The target is SarZ, an HTH-type transcriptional regulator from Eubacteriales: MQKGMFSEINHLLVDIFRNILSVEEQTLRTTRLDLSIGELHILETIGQHCRKENAGCSMSQIAQDQEITLPSATVAIQKLEKKGFVQKVRSKKDARVVRVTLTRMGRRADAAHRYFHEQMVRSLLREASDEQAPILLSALKNLNEFVHKQAAEALALNQSIYPARKKALS

The starting design is a 68-residue minibinder: DDDDDDDDEIFEIIMKLADKFVKMAEKLVKQIKKNNGGNSGAVVILMIIIYLITNRQFDSAMIRILSS

Computed backbone of the complex, before any changes:
């Protein structure tokens, strides 16, 4: 009885996980995109800085916020600039200082992405009962803390294997 | 400047797609609530899963449209 339930739960979890991975892999492969989901999140980072300070992002801020190397951030920004989503702006005070801002297309992409996420959150909260809403928030806080701990441990392992990348993350 | 009208059309498509994905997710959540009764734990877990899957699908679709 409980053995039958264990087997059923195990098969379902494995199936769900495989199907999620299959959907993501198939979607990414069939589209053959020049942009990645990570590069889309770079637009969000730049947009947040532009709204907060009106100055855009330095390359170092982008690398730090995205937890990638400076060369990787540079390559991603070059791709985004070529596609017309971002632009490099030189400081009036010091022309050697280059900051990255969103173009009109980049601002609209960021706005559309934020609109979707805000509408999804509104929909979840609309459907959540008064009992379910605090449970949802608590579950998300716990999940977020767990994911951050796993990311920090993965980063630490990479740094112990590849010490040359320690500077880009500290 | 002649590109602005094409950009407006592309983002109109993306915004309509966003609304469609949100509506689809909401429909699935309502179905899960019906099937799971008052089991708040199960409903919450499934809401989180639906959000995560729908978010990834929208991001992928948005990237496809923007890269075309």
């Amino acid at each position: 009885m409980q053995k039958g339930m264990f087997s059923e739960i195990n098969h379902l979890l494995v199936d769900i996980f495989r199907n999620i991975l299959s959907v993501e892999e198939q979607t990414l492969r069939t589209t053959r995109l020049d942009l990645s989901i990570g590069e889309l999140h770079i637009l969000e980072t730049i947009g947040q800085h532009c709204r907060k300070e009106n100055a855009g992002c330095s390359m170092s801020q982008i690398a730090q916020d995205q937890e990638i190397t400076l060369p990787s951030a540079t390559v991603a920004i070059q791709k985004l600039e070529k596609k017309g989503f971002v632009q490099k702006v030189r400081s009036k005070k010091d022309a050697r200082v280059v900051r990255v801002t969103l173009t009109r297309m980049g601002r609209r992409a960021d706005a559309a992405h934020r609109y979707f996420h805000e509408q999804m959150v509104r929909s979840l909260l609309r459907e959540a009962s008064d009992e379910q809403a605090p449970i949802l928030l608590s579950a998300l806080k716990n999940l977020n803390e767990f994911v951050h701990k796993q990311a920090a441990e993965a980063l630490a392992l990479n740094q112990s294997i590849y010490p040359a990348r320690k500077k880009a993350l500290s | 400047d002649d590109d602005d009208d094409d950009d407006d059309e592309i983002f109109e498509i993306i915004m309509k797609l966003a609304d469609k994905f949100v509506k689809m997710a909401e429909k699935l959540v309502k179905q899960i609530k019906k099937n799971n009764g008052g089991n708040s734990g199960a409903v919450v877990i499934l809401m989180i899963i639906i959000y995560l899957i729908t978010n990834r699908q929208f991001d992928s679709a948005m990237i496809r449209i923007l890269s075309s």

The site is mostly helical, and the binder meets it with two helices. The first follows SarZ from the basic R104 and R108, past A112, Y115, F116 and M120, to E127. The second returns from the target's Q132 and L136, past H117 and H113, to a patch around L35, I37 and L40.

All structures and outcomes here reflect a computational view of the interface, and none is a laboratory measurement. Each variant is compared with the parent sequence, meaning the best design at that point.

Q: What does F11→W + R64→T + S67→R do? The binder's F11 rests against target M105, R108 and A109, R64 meets target T31, and S67 grazes target L33, L35 and K83.

A: The modelled interface deteriorates sharply. W11 trades target M105 for A112, T64 makes only glancing contact, and R67 leans on target K83. Tryptophan may be too bulky here, but the three effects cannot be separated.

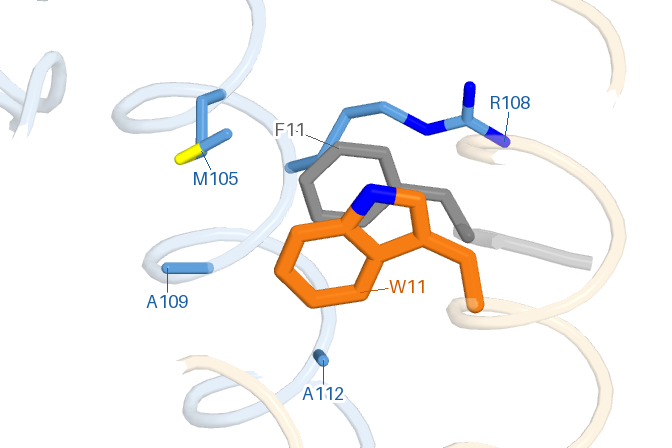
F11→W beside target M105, R108, A109 and A112, with the old side chain gray, the new one orange and target residues blue. Each close-up shows one of several predicted models, with close polar atoms joined by dashes; some don't hold up in repeat predictions, and the text doesn't count them.

Q: How does M62→N + I63→M + R64→M fare? M62 touches target L40, A109 and H113, I63 covers target L35, S36, I37 and L40, and R64 meets target T31.

A: It is far inferior by the score, and the binder cannot be placed reliably. One plausible cost is putting polar asparagine against a largely nonpolar patch.

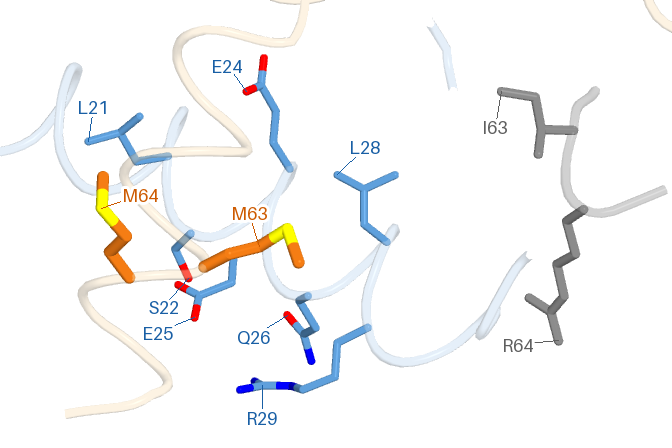
R64→M and I63→M, overlaid on the parent's pose, with target L21, S22, E24, E25, Q26, L28 and R29.

Q: What about F11→V alone, shrinking the side chain that lies against target M105, R108 and A109?

A: The modelled interface improves, and this becomes the parent sequence. V11 keeps only target R108, but binder I10 now reaches target M105, I14 reaches target A112, and R56 settles against target E24. Removing the ring may let neighboring side chains sit closer to SarZ.

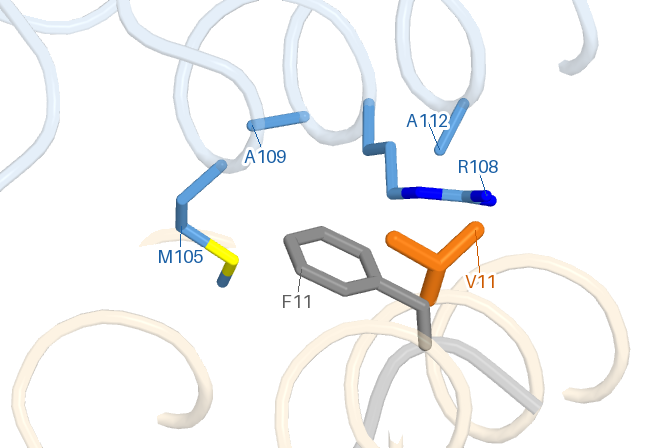
F11→V with target M105, R108, A109 and A112.

Q: What follows from D7→P + I53→A + R56→N? D7 touches target M105, I53 touches target I20, and R56 lies against target I37 and forms a salt bridge with target E24.

A: The set is predicted to destabilize the complex greatly, and no dependable binding arrangement emerges. Proline can disrupt a helix, alanine offers little nonpolar surface, and asparagine has no charge to pair with glutamate. Any of these could contribute.

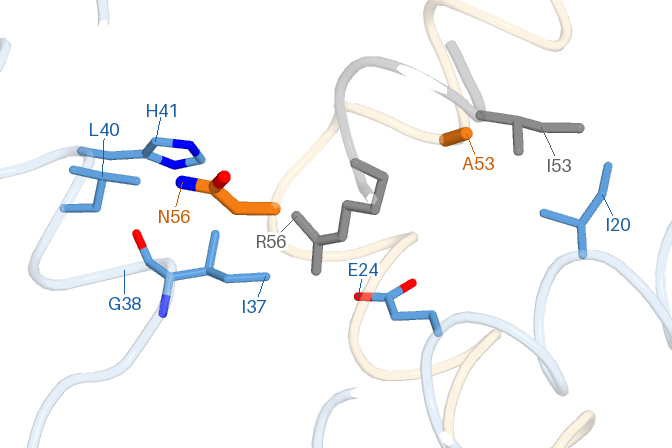
R56→N and I53→A, overlaid on the parent's pose, near target I20, E24, I37, L40 and H41.

Q: Binder I14 touches just A112 on the target. What happens with I14→W?

A: It is expected to reduce affinity. W14 spreads across target M105, R108, A109 and A112, while binder D7 and I10 lose target M105 and D4 no longer nestles against target R104. The large ring seems to win its contacts at its neighbors' expense.

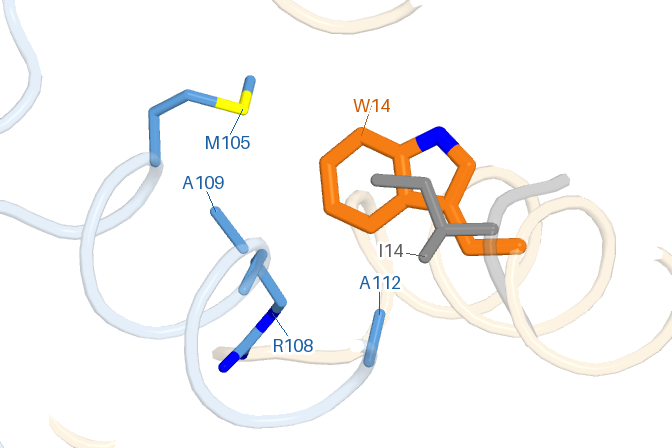
I14→W with target M105, R108, A109 and A112.

Q: How does S60→L play out, where the binder's serine sits against target T27 and L28?

A: The score is essentially unchanged, so the parent sequence stays. L60 reaches target E24, L28 and I37, but binder R56 fits less closely against E24 and S67 loses its backbone hydrogen bond to target K83. The gains and losses may cancel.

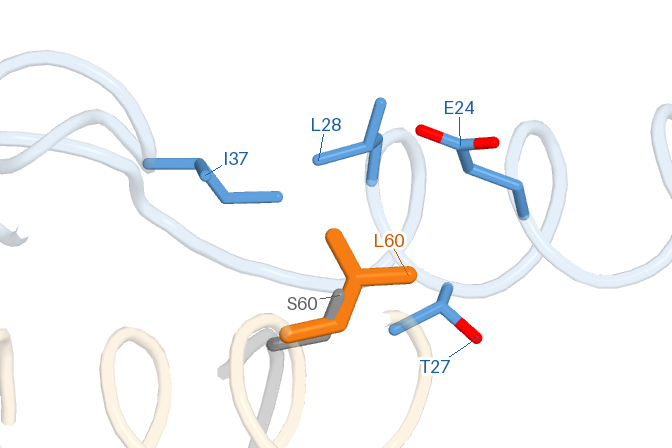
S60→L with target E24, T27, L28 and I37.

Q: And K33→L + S40→D + S60→V? K33 holds target E127 through a salt bridge and a hydrogen bond to its backbone. S40 skims target E131, Q132 and I135, and S60 meets target T27 and L28.

A: This variant is far inferior by the score. L33 still touches target E127 but makes neither polar link, D40 hydrogen-bonds to target Q132, and V60 meets target E24 and T27. Binder S67 also loses its hydrogen bonds. Taking the lysine away from an acidic partner is a likely cost, though it is not tested alone.

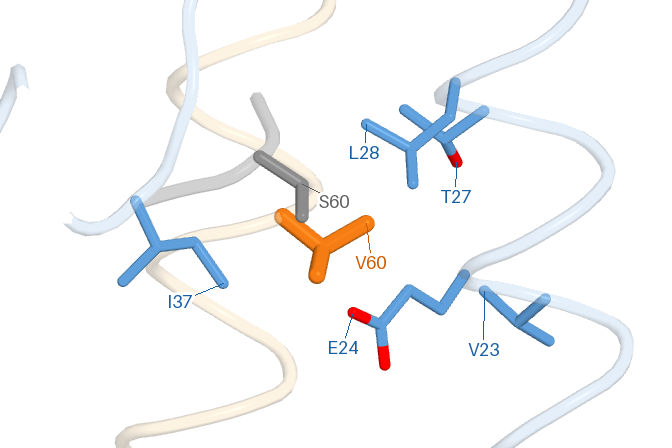
S60→V with target V23, E24, T27, L28 and I37.

Q: What comes of D59→S + R64→K + L66→I? D59 hydrogen-bonds to target H41 and H113 while touching I37 and L40. R64 meets target T31 and L33, and L66 meets target L35, F85 and A109.

A: The modelled interface deteriorates severely, leaving the binder's position uncertain. Serine is probably too short to span both histidines as aspartate does, although the other substitutions may matter too.

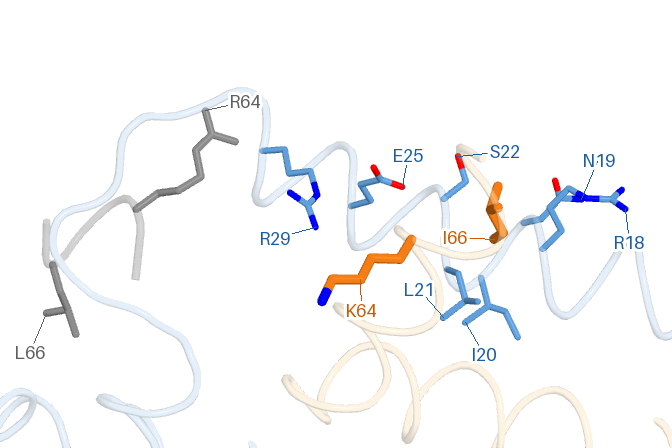
L66→I and R64→K, overlaid on the parent's pose, with target R18, N19, I20, L21, S22, E25 and R29.

Q: The ring of binder F58 lies against target H113 and F116. What does F58→V do?

A: It is expected to reduce affinity greatly, and the prediction settles on no trustworthy complex. Because this substitution stands alone, it points directly at position 58. Valine probably lacks the reach and broad face needed to engage the two target rings.

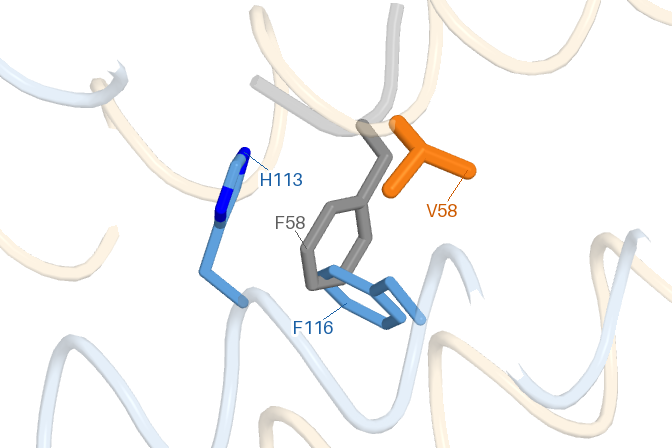
F58→V with target H113 and F116.

Q: What is the effect of I14→Q, at the binder's contact with target A112?

A: It is predicted to destabilize the complex strongly, with no reliable placement to inspect. Alanine's methyl group offers an amide no hydrogen-bonding partner. Together with the tryptophan result, this suggests that position 14 suits a nonpolar side chain of moderate size.

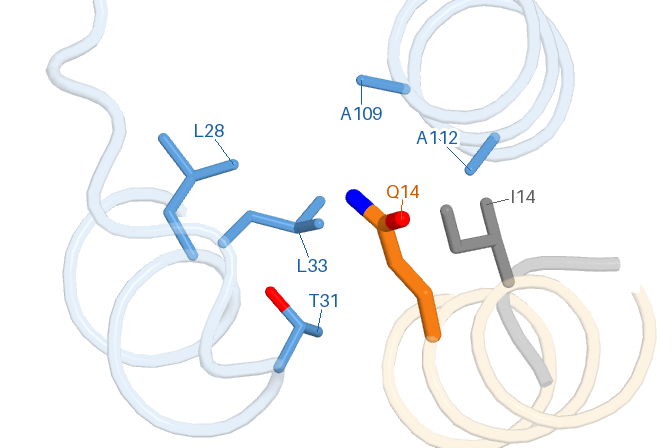
I14→Q with target L28, T31, L33, A109 and A112.

Q: How about A18→T + E26→S + M47→N? A18 sits against target Y115 and F116. E26 pairs with target R126 but also lies beside the like-charged E127, and M47 covers target L124, E127 and A128.

A: The variant is far inferior by the score, and its contacts are too uncertain to read. Threonine may crowd the aromatic pair, serine gives up a salt bridge, and asparagine is a poor match for leucine and alanine. Which matters most is unresolved.

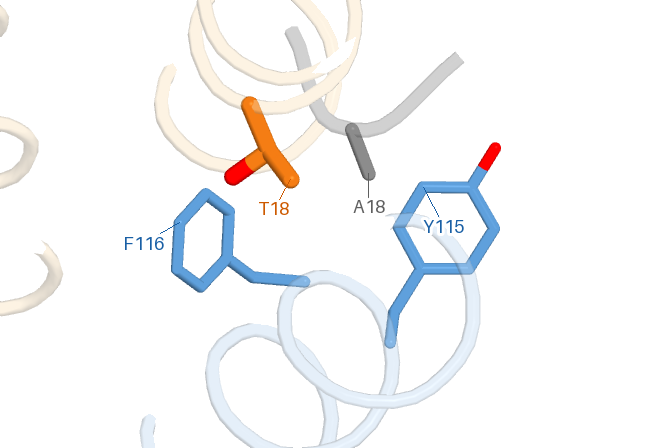
A18→T with target Y115 and F116.

Q: Where does V22→A + N55→D + I63→K lead? V22 touches target F116, Q119 and M120. N55 touches target F116 and hydrogen-bonds to H117, while I63 nestles among target L28, L33, S36, I37 and L40.

A: The modelled interface deteriorates drastically, and no clear docking remains. Burying lysine's charge among leucines and isoleucine is a likely penalty, perhaps compounded by a new charge beside target F116 and a smaller side chain at binder position 22.

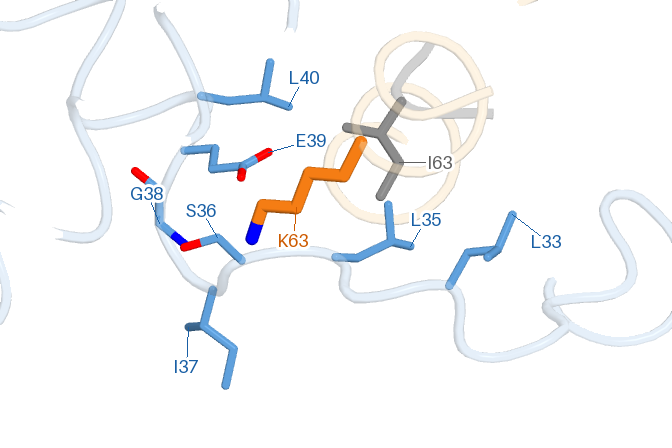
I63→K with target L33, L35, S36, I37 and L40.

Q: What does M15→Y + N55→A + I63→V bring? M15 touches target A112 and Y115, N55 engages target F116 and H117, and I63 occupies the patch around target I37 and L40.

A: It is expected to enhance affinity and becomes the parent sequence, retaining V11. Y15 keeps methionine's partners, and A55 keeps target F116 without the hydrogen bond to H117. V63 holds target S36, I37 and L40 while exchanging L28 and L33 for L35. An aromatic neighbor for target Y115 or a closer fit of the smaller side chains could help, but no single substitution can take the credit.

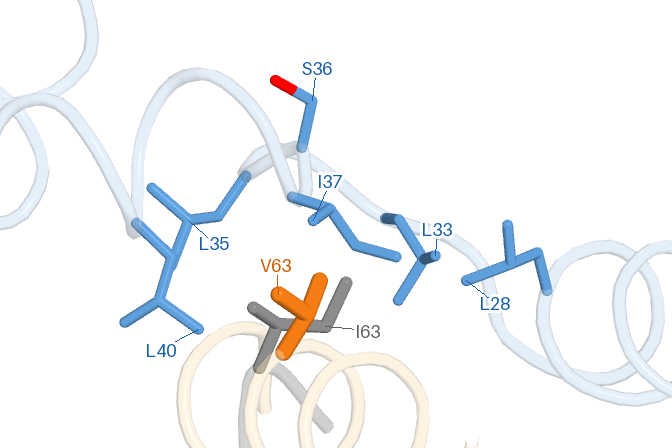
I63→V with target L28, L33, L35, S36, I37 and L40.

Q: Binder E26 now hydrogen-bonds to target S123 and pairs with R126, still close to the acidic E127. What happens with E26→Q?

A: Predicted affinity stays about level, and the substitution is not kept. Q26 hydrogen-bonds to target E127 in place of the earlier links. Relief from repulsion may offset the lost salt bridge.

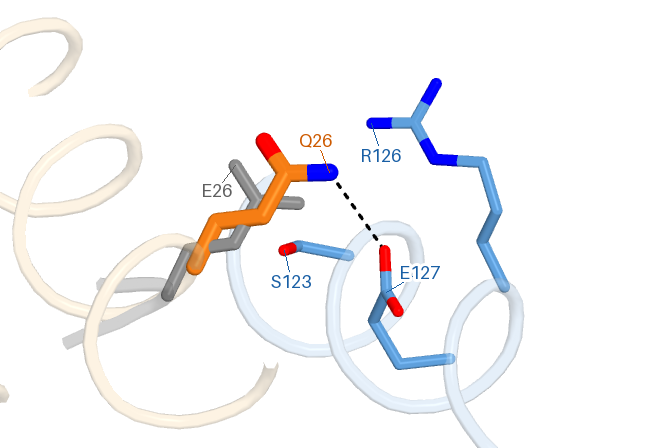
E26→Q with target S123, R126 and E127.

Q: How does D7→E + V11→F + M47→I compare? D7 touches target M105, V11 now touches target M105 and R108, and M47 covers target L124, E127 and A128.

A: It roughly ties by the score, so the parent sequence stands. E7 forms salt bridges with target R104 and R108, F11 adds target A109 and A112, and I47 swaps target E127 for L136. Meanwhile binder D8 loses its bridge to R104, I14 loses A112 and A55 loses F116 on the target. Phenylalanine again seems to compete with I14, though in this combination there is no clear net cost.

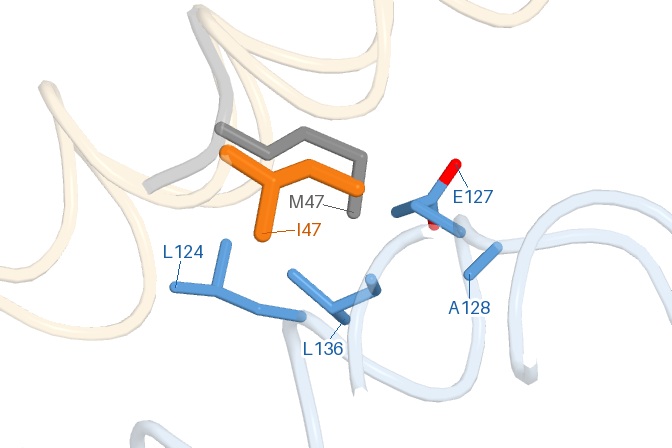
M47→I with target L124, E127, A128 and L136.

Q: What about Y15→N + Y51→V + D59→P? Y15 rests on target A112 and Y115. Y51 touches target M120 and L124 and hydrogen-bonds to H117, while D59 links target H41 and H113.

A: These are predicted to destabilize the complex severely, and the binder finds no convincing position. The variant removes two aromatic rings and the groups that bond to target histidines, and puts proline inside a helix, so several causes are plausible.

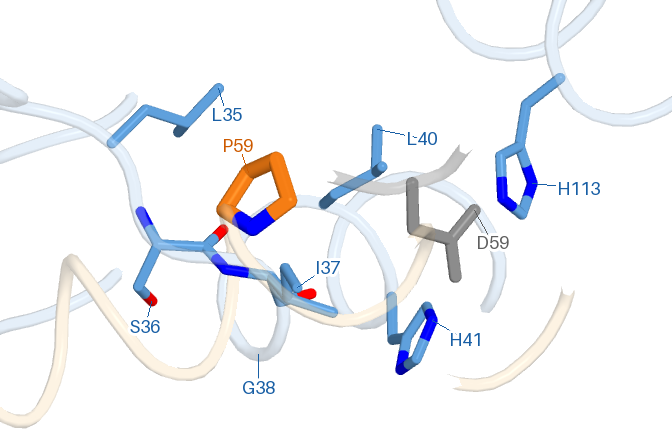
D59→P, overlaid on the parent's pose, near target I37, L40, H41 and H113.

Q: What does D7→E do by itself, at the binder's contact with target M105?

A: The modelled interface is about as good as before, and D7 stays. E7 keeps target M105 and adds a salt bridge to R104. That arginine already pairs with binder D4 and D8, so another acid may add little.

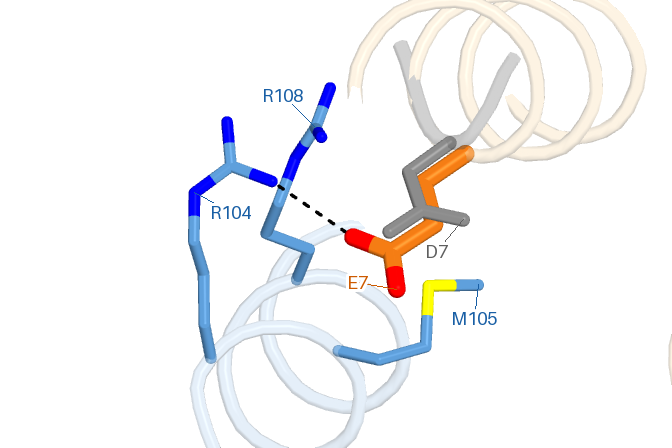
D7→E with target R104, M105 and R108.

Q: Binder A25 lies against target M120. How does A25→S fare?

A: Expected affinity hardly moves, and the parent sequence is retained. S25 still touches target M120, probably because serine is nearly as small as alanine. Farther away, binder R56 loosens against target E24 without evident cost.

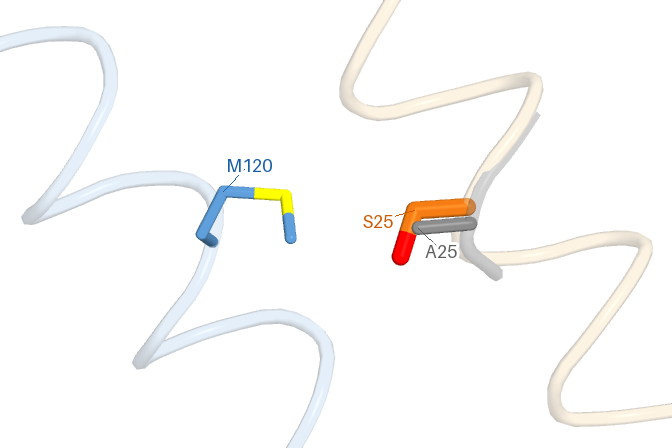
A25→S with target M120.

Q: And S68→Q, where the binder's terminal serine only brushes target K83?

A: The two are comparable by the score, and the substitution is not adopted. Q68 makes no consistent contact with SarZ, which suggests that this position contributes little.

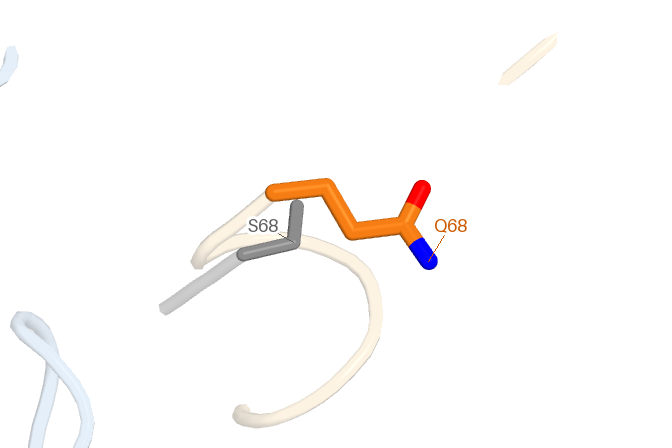
S68→Q, with no target residue near enough to be drawn.

The best design overall carries F11→V + M15→Y + N55→A + I63→V. It is far superior to the start by the score, and its interface is predicted with confidence.

Its sequence is: DDDDDDDDEIVEIIYKLADKFVKMAEKLVKQIKKNNGGNSGAVVILMIIIYLITARQFDSAMVRILSS

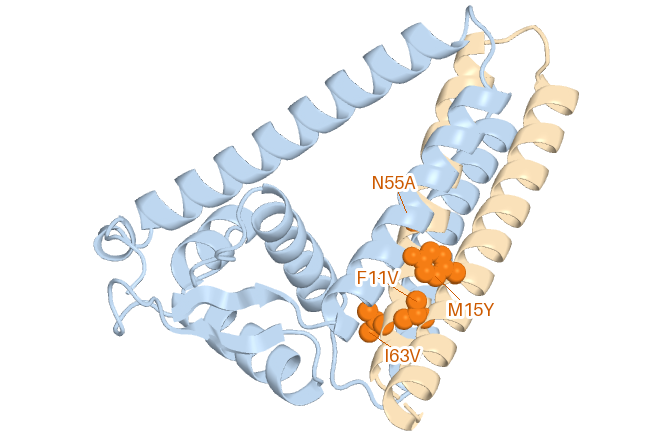
The whole final complex, with SarZ pale blue, the binder pale orange and side chains that differ from the start as orange spheres.

Along the binder's first helix, the predictions favor modest nonpolar side chains facing target M105 to A112. Valine is preferred to phenylalanine at 11 when tested alone, and isoleucine to both tryptophan and glutamine at 14. Binder Y15, A18 and V22 then cover the surface around target Y115 and F116. Complementary charges flank this core, with binder acids near target R104 and R108 and binder K33 beside target E127.

On the second helix, the clearest preference is for keeping aromatic F58 against target H113 and F116. Evidence from combined substitutions is less direct, but favors Y51 and D59 as hydrogen-bond partners for the target's histidines, R56 opposite target E24, and nonpolar residues at 47, 53, 62 and 63. A small alanine suffices at 55.

Binder positions 7, 25, 26, 60 and 68 each tolerate at least one substitution with little predicted effect. The things to avoid appear to be shrinking F58, placing polar or charged groups against the nonpolar patches, putting proline in the helices, and adding bulk that costs neighboring residues their contacts.